# Side-chain replacements in a nanobody against a DUF327 protein

The target was a DUF327 domain-containing protein from Clostridia.

Target sequence: MRVSLSPEFGLPKDLLIHKEQSGQKFSEQLNVAEKTHLKYQMDLEFNAINEIGQRLCKKMLLKDLKEYRQRIAEFLKICISQGFSFKENYFQTRYGRSKVLSMIKIVNQKLIDLAQELLLENRDSLKVMALVDEISGLLLDIYA

Starting nanobody, numbered sequentially rather than by an antibody scheme: EVQLVESGGGLVQAGGSLRLSCVASGIDFENSVLAWYRQPPGNERDWVATIVRTVTKYADSVKGRFTVSRDNAKNTLYLQMNSLEPEDTATYYCWDDWNDIWGQGTLVTVSS

Structure prediction before any mutation:
């Protein structure tokens, strides 16, 4: 009936406290904590996408493709808006921005290939697995 | 701006034909999952047909009577409806699966 949210993932109490450090060090810790939190969020979302991808490979249902695509779209929006600061700030240079946009286009093309395969009466599970693996690799290359 | 605009609906006698059009703008039309849906009066939207690149699929209720096609040069999706029956009366919508965008709909009325 009621969904209970577990508090086990509360902020680590010892992360912000008890170095003899000045306010400047505290400010730098907040910047590091913000980056660490963002990376953690992206890792969680990447893992959720891969879990849906595995379900898609196993069940080959269009409803799972819709969820897969929606999560990938949201993931990529975050990558674009945050500039991919985790890995050399690819998005911040003209070359890196162009390369990331090309990879996003390829992800979209593979999602369409996946939709096409799932529409066929005699869909090929090995091709679905290959497409899901390729998408996962591209997403990893974009954000990690 | 992403936009889908349907046209071609109207009143037609049973046994007749209509061709619906859906003009798309602001999307990668060739690499989109596009579909037709219809909403009979007082009912929920029902799936009619889907096209992904060259692969098409139809609901059993329209198979053999309806044909979906597209013109990539005009960014236009078509629904050719033949042998229309009164139960085909509905507002017809096109849908872009990637952007989750619906057109405004075009009304088809089939009289007996």
């Amino acid at each position: 009936m009621r969904v209970s949210l577990s508090p086990e993932f509360g902020l680590p109490k010892d992360l912000l406290i008890h170095k003899e450090q000045s306010g400047q060090k505290f400010s730098e810790q907040l910047n590091v904590a913000e980056k660490t939190h963002l990376k953690y969020q992206m890792d969680l979302e990447f893992n959720a996408i891969n879990e849906i991808g595995q379900r898609l490979c196993k069940k080959m249902l269009l409803k799972d493709l819709k969820e897969y695509r929606q999560r990938i779209a949201e993931f990529l929006k975050i990558c674009i808006s945050q500039g991919f600061s985790f890995k050399e700030n690819y998005f911040q240079t003209r070359y890196g921005r162009s390369k990331v946009l090309s990879m996003i286009k390829i992800v979209n093309q593979k999602l369409i290939d996946l939709a096409q395969e799932l529409l066929l009466e005699n869909r090929d599970s090995l091709k679905v697995m290959a497409l899901v693996d390729e998408i996962s690799g591209l997403l990893l290359d974009i954000y990690a | 701006e992403v936009q889908l605009v349907e046209s071609g609906g109207g009143l037609v006698q049973a046994g007749g034909s209509l061709r619906l059009s859906c003009v798309a703008s602001g999307i990668d039309f060739e690499n989109s999952v596009l579909a037709w849906y219809r909403q009979p009066p007082g009912n929920e939207r029902d799936w009619v047909a889907t096209i992904v690149r060259t692969v098409t699929k139809y609901a059993d209720s329209v198979k053999g009577r309806f044909t979906v096609s597209r013109d990539n040069a005009k960014n236009t999706l078509y629904l050719q409806m033949n042998s229309l029956e009164p139960e085909d009366t509905a507002t017809y919508y096109c849908w872009d699966d990637w952007n989750d965008i619906w057109g405004q709909g075009t009304l088809v009325t089939v009289s007996s």

Every structure and binding effect described here was computed, not measured.

## 1. Valine 55 to isoleucine

Changing the binder's valine 55 to isoleucine was predicted to impair binding, so the starting design remained the reference. Both side chains lay against target Gln116, Leu119 and Leu120 from CDR2, but the pose shifted, suggesting that isoleucine fitted this patch only with some adjustment.

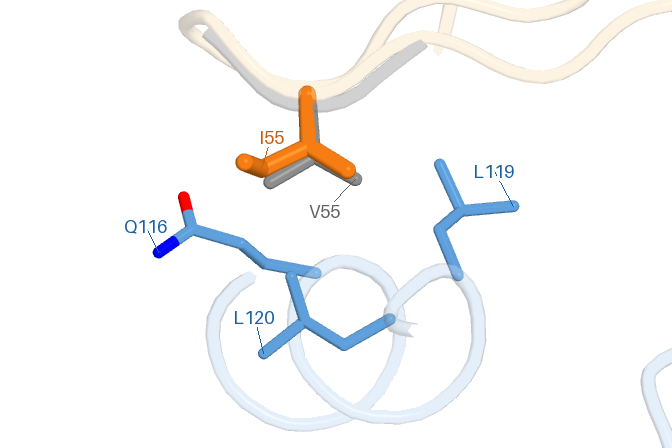
Valine 55 to isoleucine near target Gln116, Leu119 and Leu120, with the old binder laid onto the new pose (old side chain gray, new orange, target residues blue). In every panel, a dashed line is a polar contact in that particular model; the text counts only contacts that most of the models share.

## 2. Valine 55 to histidine

Valine 55 to histidine came out far behind in the prediction. The variant could not be placed reliably on the target, possibly because the polar ring was a poor partner for the two leucines that valine had touched.

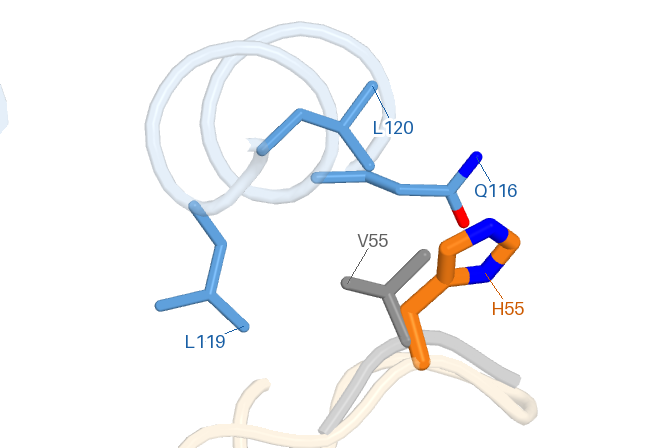
Valine 55 to histidine, overlaid on the reference pose beside target Gln116, Leu119 and Leu120.

## 3. Valine 52 to leucine

In CDR2, valine 52 to leucine was predicted to destabilize the complex severely. Valine had rested on target Ala115, Gln116 and Leu119, whereas the variant had no dependable pose. A longer side chain may have lacked room against this helix.

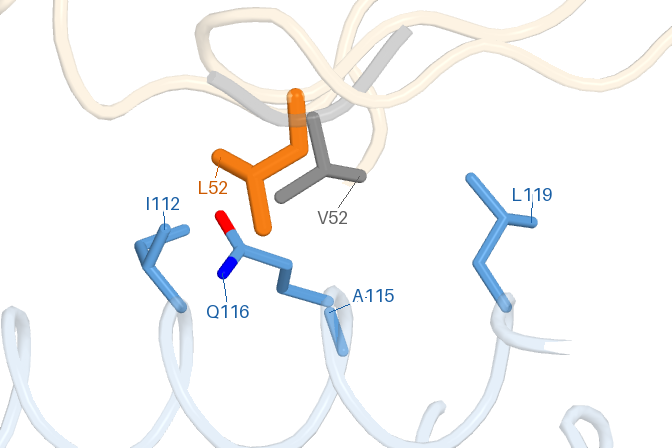
Valine 52 to leucine, overlaid on the reference pose beside target Ile112, Ala115, Gln116 and Leu119.

## 4. Aspartate 28 to serine, lysine 57 to isoleucine

Together, aspartate 28 to serine and lysine 57 to isoleucine were predicted to be highly damaging. Asp28 in CDR1 had made no consistent contact, while Lys57 in CDR2 had leaned on target Leu119. That made position 57 the likelier cause, but no clear binding mode emerged and the effects could not be separated.

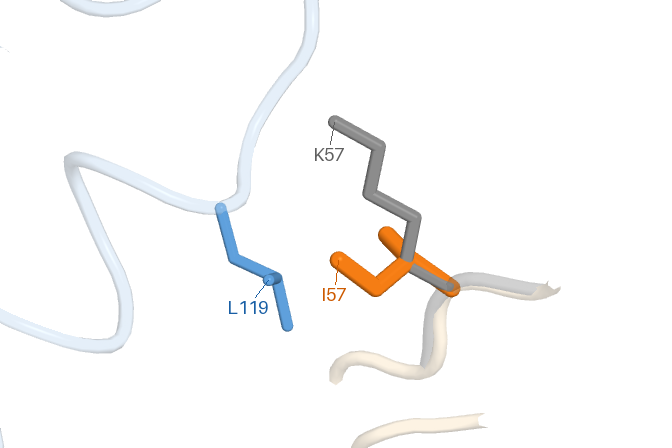
Lysine 57 to isoleucine, overlaid on the reference pose beside target Leu119.

## 5. Valine 52 to histidine

The prediction put valine 52 to histidine far behind the reference. Valine's packing on target Ala115, Gln116 and Leu119 again gave way to an uncertain pose. Two larger residues of different chemistry had now fared alike, pointing to limited space.

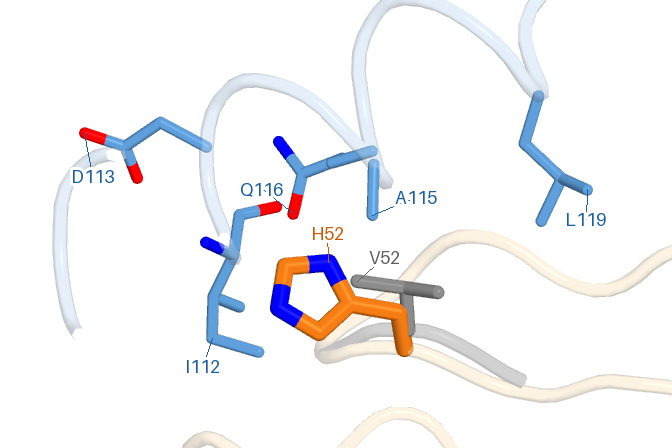
Valine 52 to histidine, overlaid on the reference pose beside target Ile112, Asp113, Ala115, Gln116 and Leu119.

## 6. Aspartate 97 to threonine

Aspartate 97 to threonine, in CDR3, was predicted to improve binding and became the reference. Aspartate had formed a salt bridge and a backbone hydrogen bond with target Arg69; threonine instead packed against target Lys66. Binder Trp98 exchanged target Leu111 for Leu65, and binder Asp28 reached target Pro7, close to the like-charged Glu8. This rearrangement apparently outweighed the lost salt bridge.

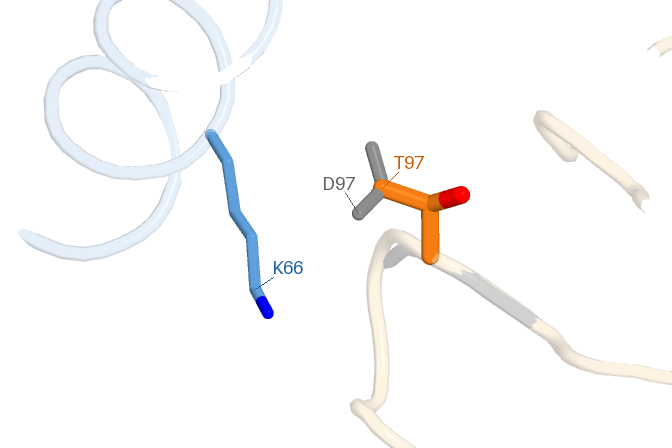
Aspartate 97 to threonine near target Lys66, with the old binder laid onto the new pose.

## 7. Asparagine 31 to glutamine, lysine 57 to methionine

Combining asparagine 31 to glutamine with lysine 57 to methionine was predicted to impair binding greatly. In CDR1, Asn31 had packed against target Ile112, which the longer glutamine only grazed. Methionine kept the contact with target Leu119 but removed a positive charge, and binder Asp28 left target Pro7 and Glu8. Either replacement could have been responsible.

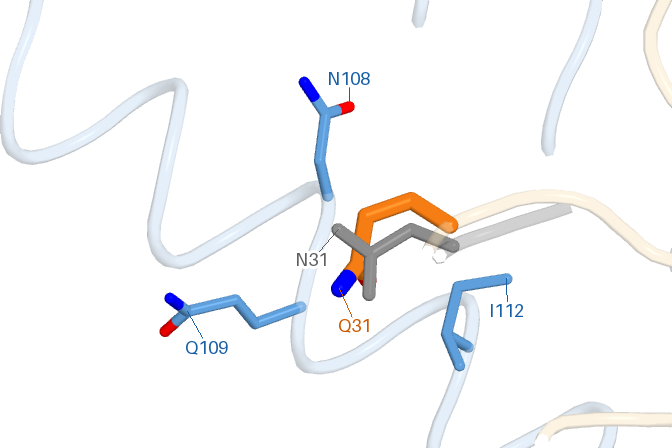
Asparagine 31 to glutamine beside target Asn108, Gln109 and Ile112.

## 8. Valine 52 to alanine, threonine 56 to alanine

Valine 52 to alanine with threonine 56 to alanine came out ahead in the prediction, and both were carried forward. Ala52 kept target Ala115 and Gln116 but no longer reached Leu119, and position 56, also in CDR2, lost its faint contact with that leucine. A smaller residue 52 may have eased crowding, consistent with steps 3 and 5, although its contribution was not isolated. Binder Asp28 and Trp98 also lost packing on target Pro7 and Ile112, respectively.

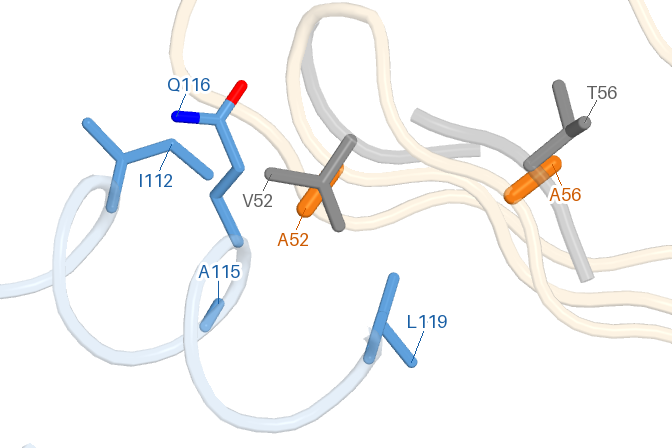
Valine 52 and threonine 56 to alanine beside target Ile112, Ala115, Gln116 and Leu119.

## 9. Arginine 53 to glutamine, tryptophan 98 to valine

Arginine 53 to glutamine and tryptophan 98 to valine were jointly predicted to destabilize the complex strongly. Arg53 in CDR2 had covered target Ile112 and formed a salt bridge with Asp113, while Trp98 in CDR3 had lain against target Leu65 and Arg69. No reliable pose remained, plausibly because a charge pair and a broad aromatic surface were removed at once.

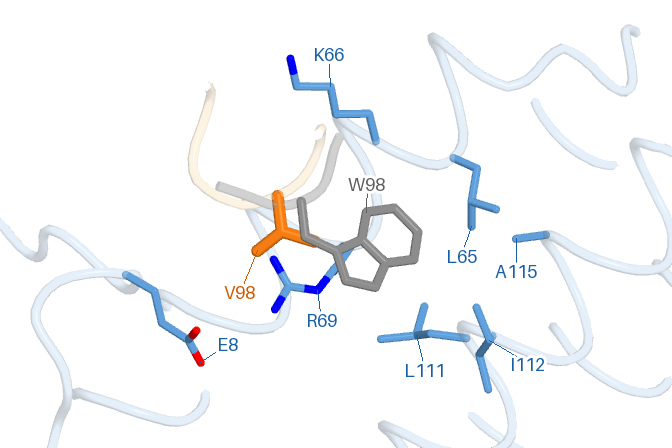
Tryptophan 98 to valine, overlaid on the reference pose among target residues including Leu65, Lys66, Arg69 and Leu111.

## 10. Valine 55 to tyrosine

Valine 55 to tyrosine was predicted to be tolerated, without a clear gain, and the reference stood. Tyrosine retained the packing on target Gln116, Leu119 and Leu120 and added a backbone hydrogen bond to Gln116. Binder Arg53 also gained hydrogen bonds to target Gln109 and Gln116. Bulk alone therefore seemed a poor explanation for steps 1 and 2, though the surrounding design had since changed.

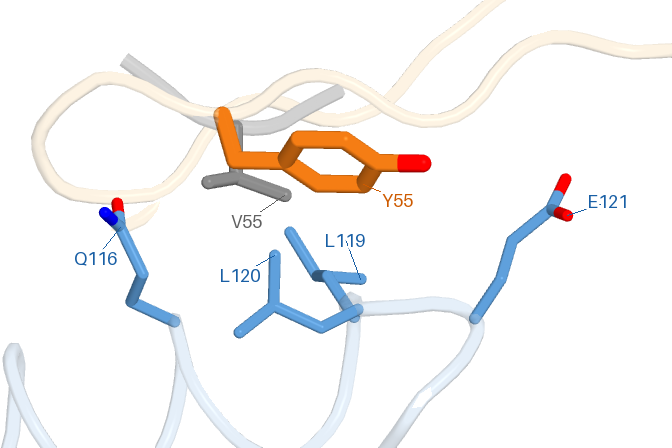
Valine 55 to tyrosine beside target Gln116, Leu119, Leu120 and Glu121.

## 11. Arginine 53 to lysine, aspartate 100 to leucine

The pairing of arginine 53 to lysine with aspartate 100 to leucine came out behind in the prediction. Lysine preserved the contact with target Ile112 and the salt bridge with Asp113, and also touched Gln116. In CDR3, leucine gave up aspartate's salt bridge with target Lys66 and found no steady partner, making it the more probable, though unproven, cause.

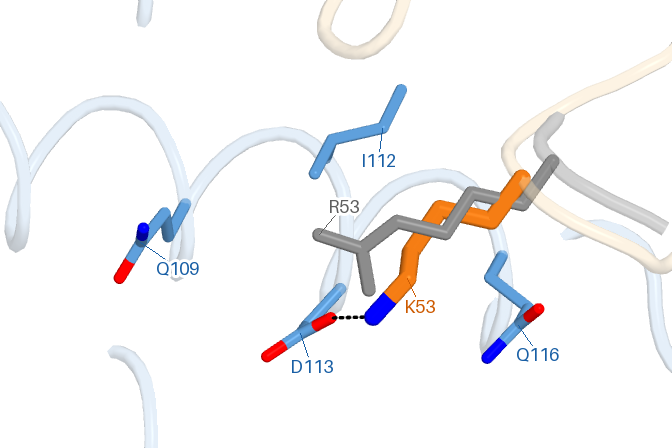
Arginine 53 to lysine beside target Gln109, Ile112, Asp113 and Gln116.

## 12. Valine 33 to leucine, valine 55 to alanine

Valine 33 to leucine plus valine 55 to alanine was predicted to be advantageous, giving a new reference. In CDR1, Val33 had only brushed target Leu62, Ile112 and Ala115, whereas the longer leucine packed against Ala115. Ala55 kept valine's partners and added a backbone hydrogen bond to target Gln116.

Elsewhere, binder Asn31 settled on target Gln109 and Ile112, binder Arg53 hydrogen-bonded to the Gln109 backbone, and binder Thr50 lost target Leu119. The loops may have seated better along the helix, but neither replacement could be credited alone.

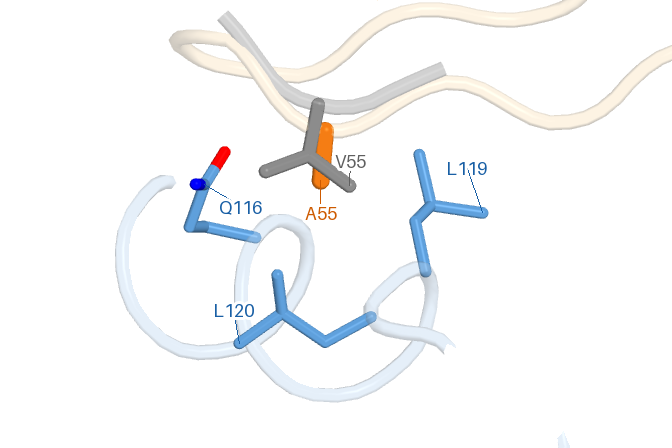
Valine 55 to alanine beside target Gln116, Leu119 and Leu120.

## 13. Alanine 52 to valine, lysine 57 to asparagine

Alanine 52 to valine with lysine 57 to asparagine was predicted to be very damaging. Valine regained target Leu119, which the shorter Asn57 scarcely reached. Binder Asn31 lost target Gln109, binder Leu33 lost target Ala115, and binder Arg53 traded its backbone hydrogen bond to target Gln116 for packing. Renewed crowding at position 52, weaker packing at 57, or both could explain the result.

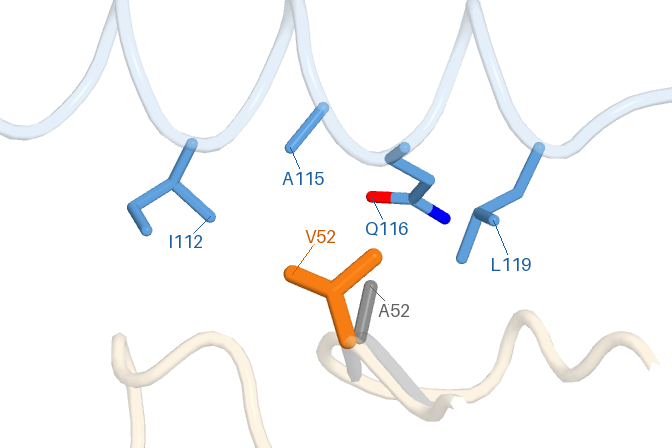
Alanine 52 to valine near target Ile112, Ala115, Gln116 and Leu119, with the old binder laid onto the new pose.

## 14. Aspartate 28 to isoleucine, alanine 56 to threonine

Aspartate 28 to isoleucine with alanine 56 to threonine came out about level in the prediction and was not retained. Asp28 had skimmed target Asn108, whereas isoleucine rested on target Pro7 and Glu8. Position 56 stayed in marginal contact with target Leu119. Both positions appeared peripheral, unless their effects cancelled.

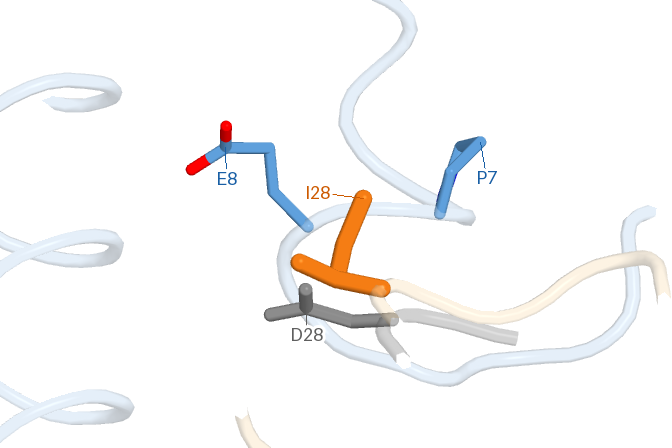
Aspartate 28 to isoleucine near target Pro7 and Glu8, with the old binder laid onto the new pose.

## 15. Tryptophan 95 to phenylalanine

Tryptophan 95 to phenylalanine left predicted binding essentially unchanged, and the reference was kept. This CDR3 tryptophan had made only glancing contact with target Lys66, and the smaller ring made no lasting contact, suggesting that little had depended on it.

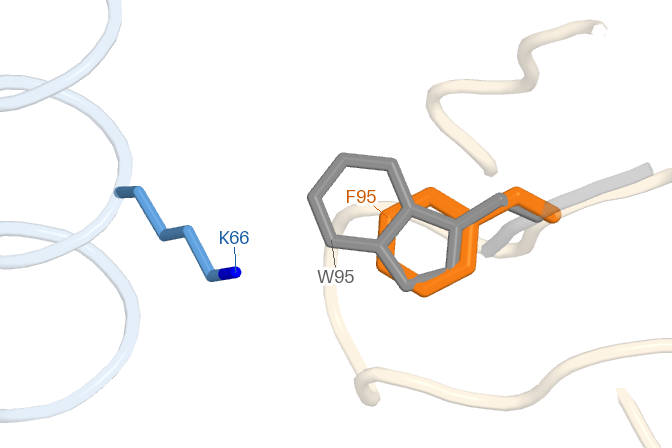
Tryptophan 95 to phenylalanine beside target Lys66.

## Final design and interface preferences

The best design, from step 12, came out far ahead of the start in the prediction, with a confidently modelled interface. It carried Leu33, Ala52, Ala55, Ala56 and Thr97.

Final sequence: EVQLVESGGGLVQAGGSLRLSCVASGIDFENSLLAWYRQPPGNERDWVATIARTAAKYADSVKGRFTVSRDNAKNTLYLQMNSLEPEDTATYYCWDTWNDIWGQGTLVTVSS

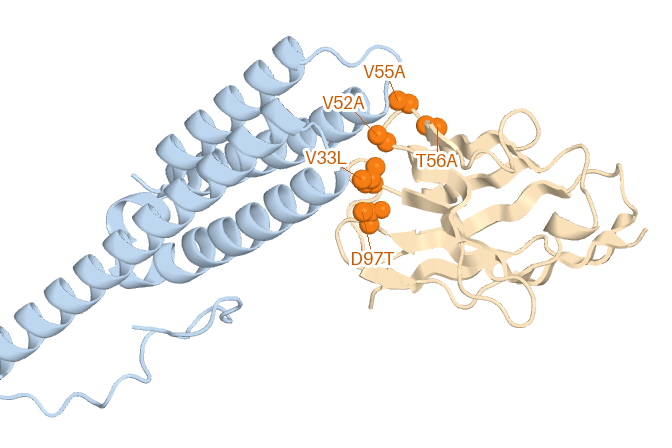
The final complex, with the target pale blue, the binder pale orange and side chains that differ from the start as orange spheres.

The predictions favored a close fit to the target surface from Gln109 to Leu120. Binder Asn31, Leu33 and a small Ala52 supplied packing, while the backbones of Arg53, Thr54 and Ala55 hydrogen-bonded to target Gln116. A positive residue at 53 paired with target Asp113, and the long Lys57 reached target Leu119. On the other contacted helix, the favored design set aromatic Trp98 against target Leu65 and Arg69, polar Asn99 at Arg69, and acidic Asp100 opposite target Lys66.

The predictions disfavored large residues at binder position 52, and isoleucine or histidine at 55, where size gave no simple rule. Every variant that replaced Asn31, Arg53, Lys57, Trp98 or Asp100 also fell behind, which argued for keeping them, although each was changed only as part of a pair.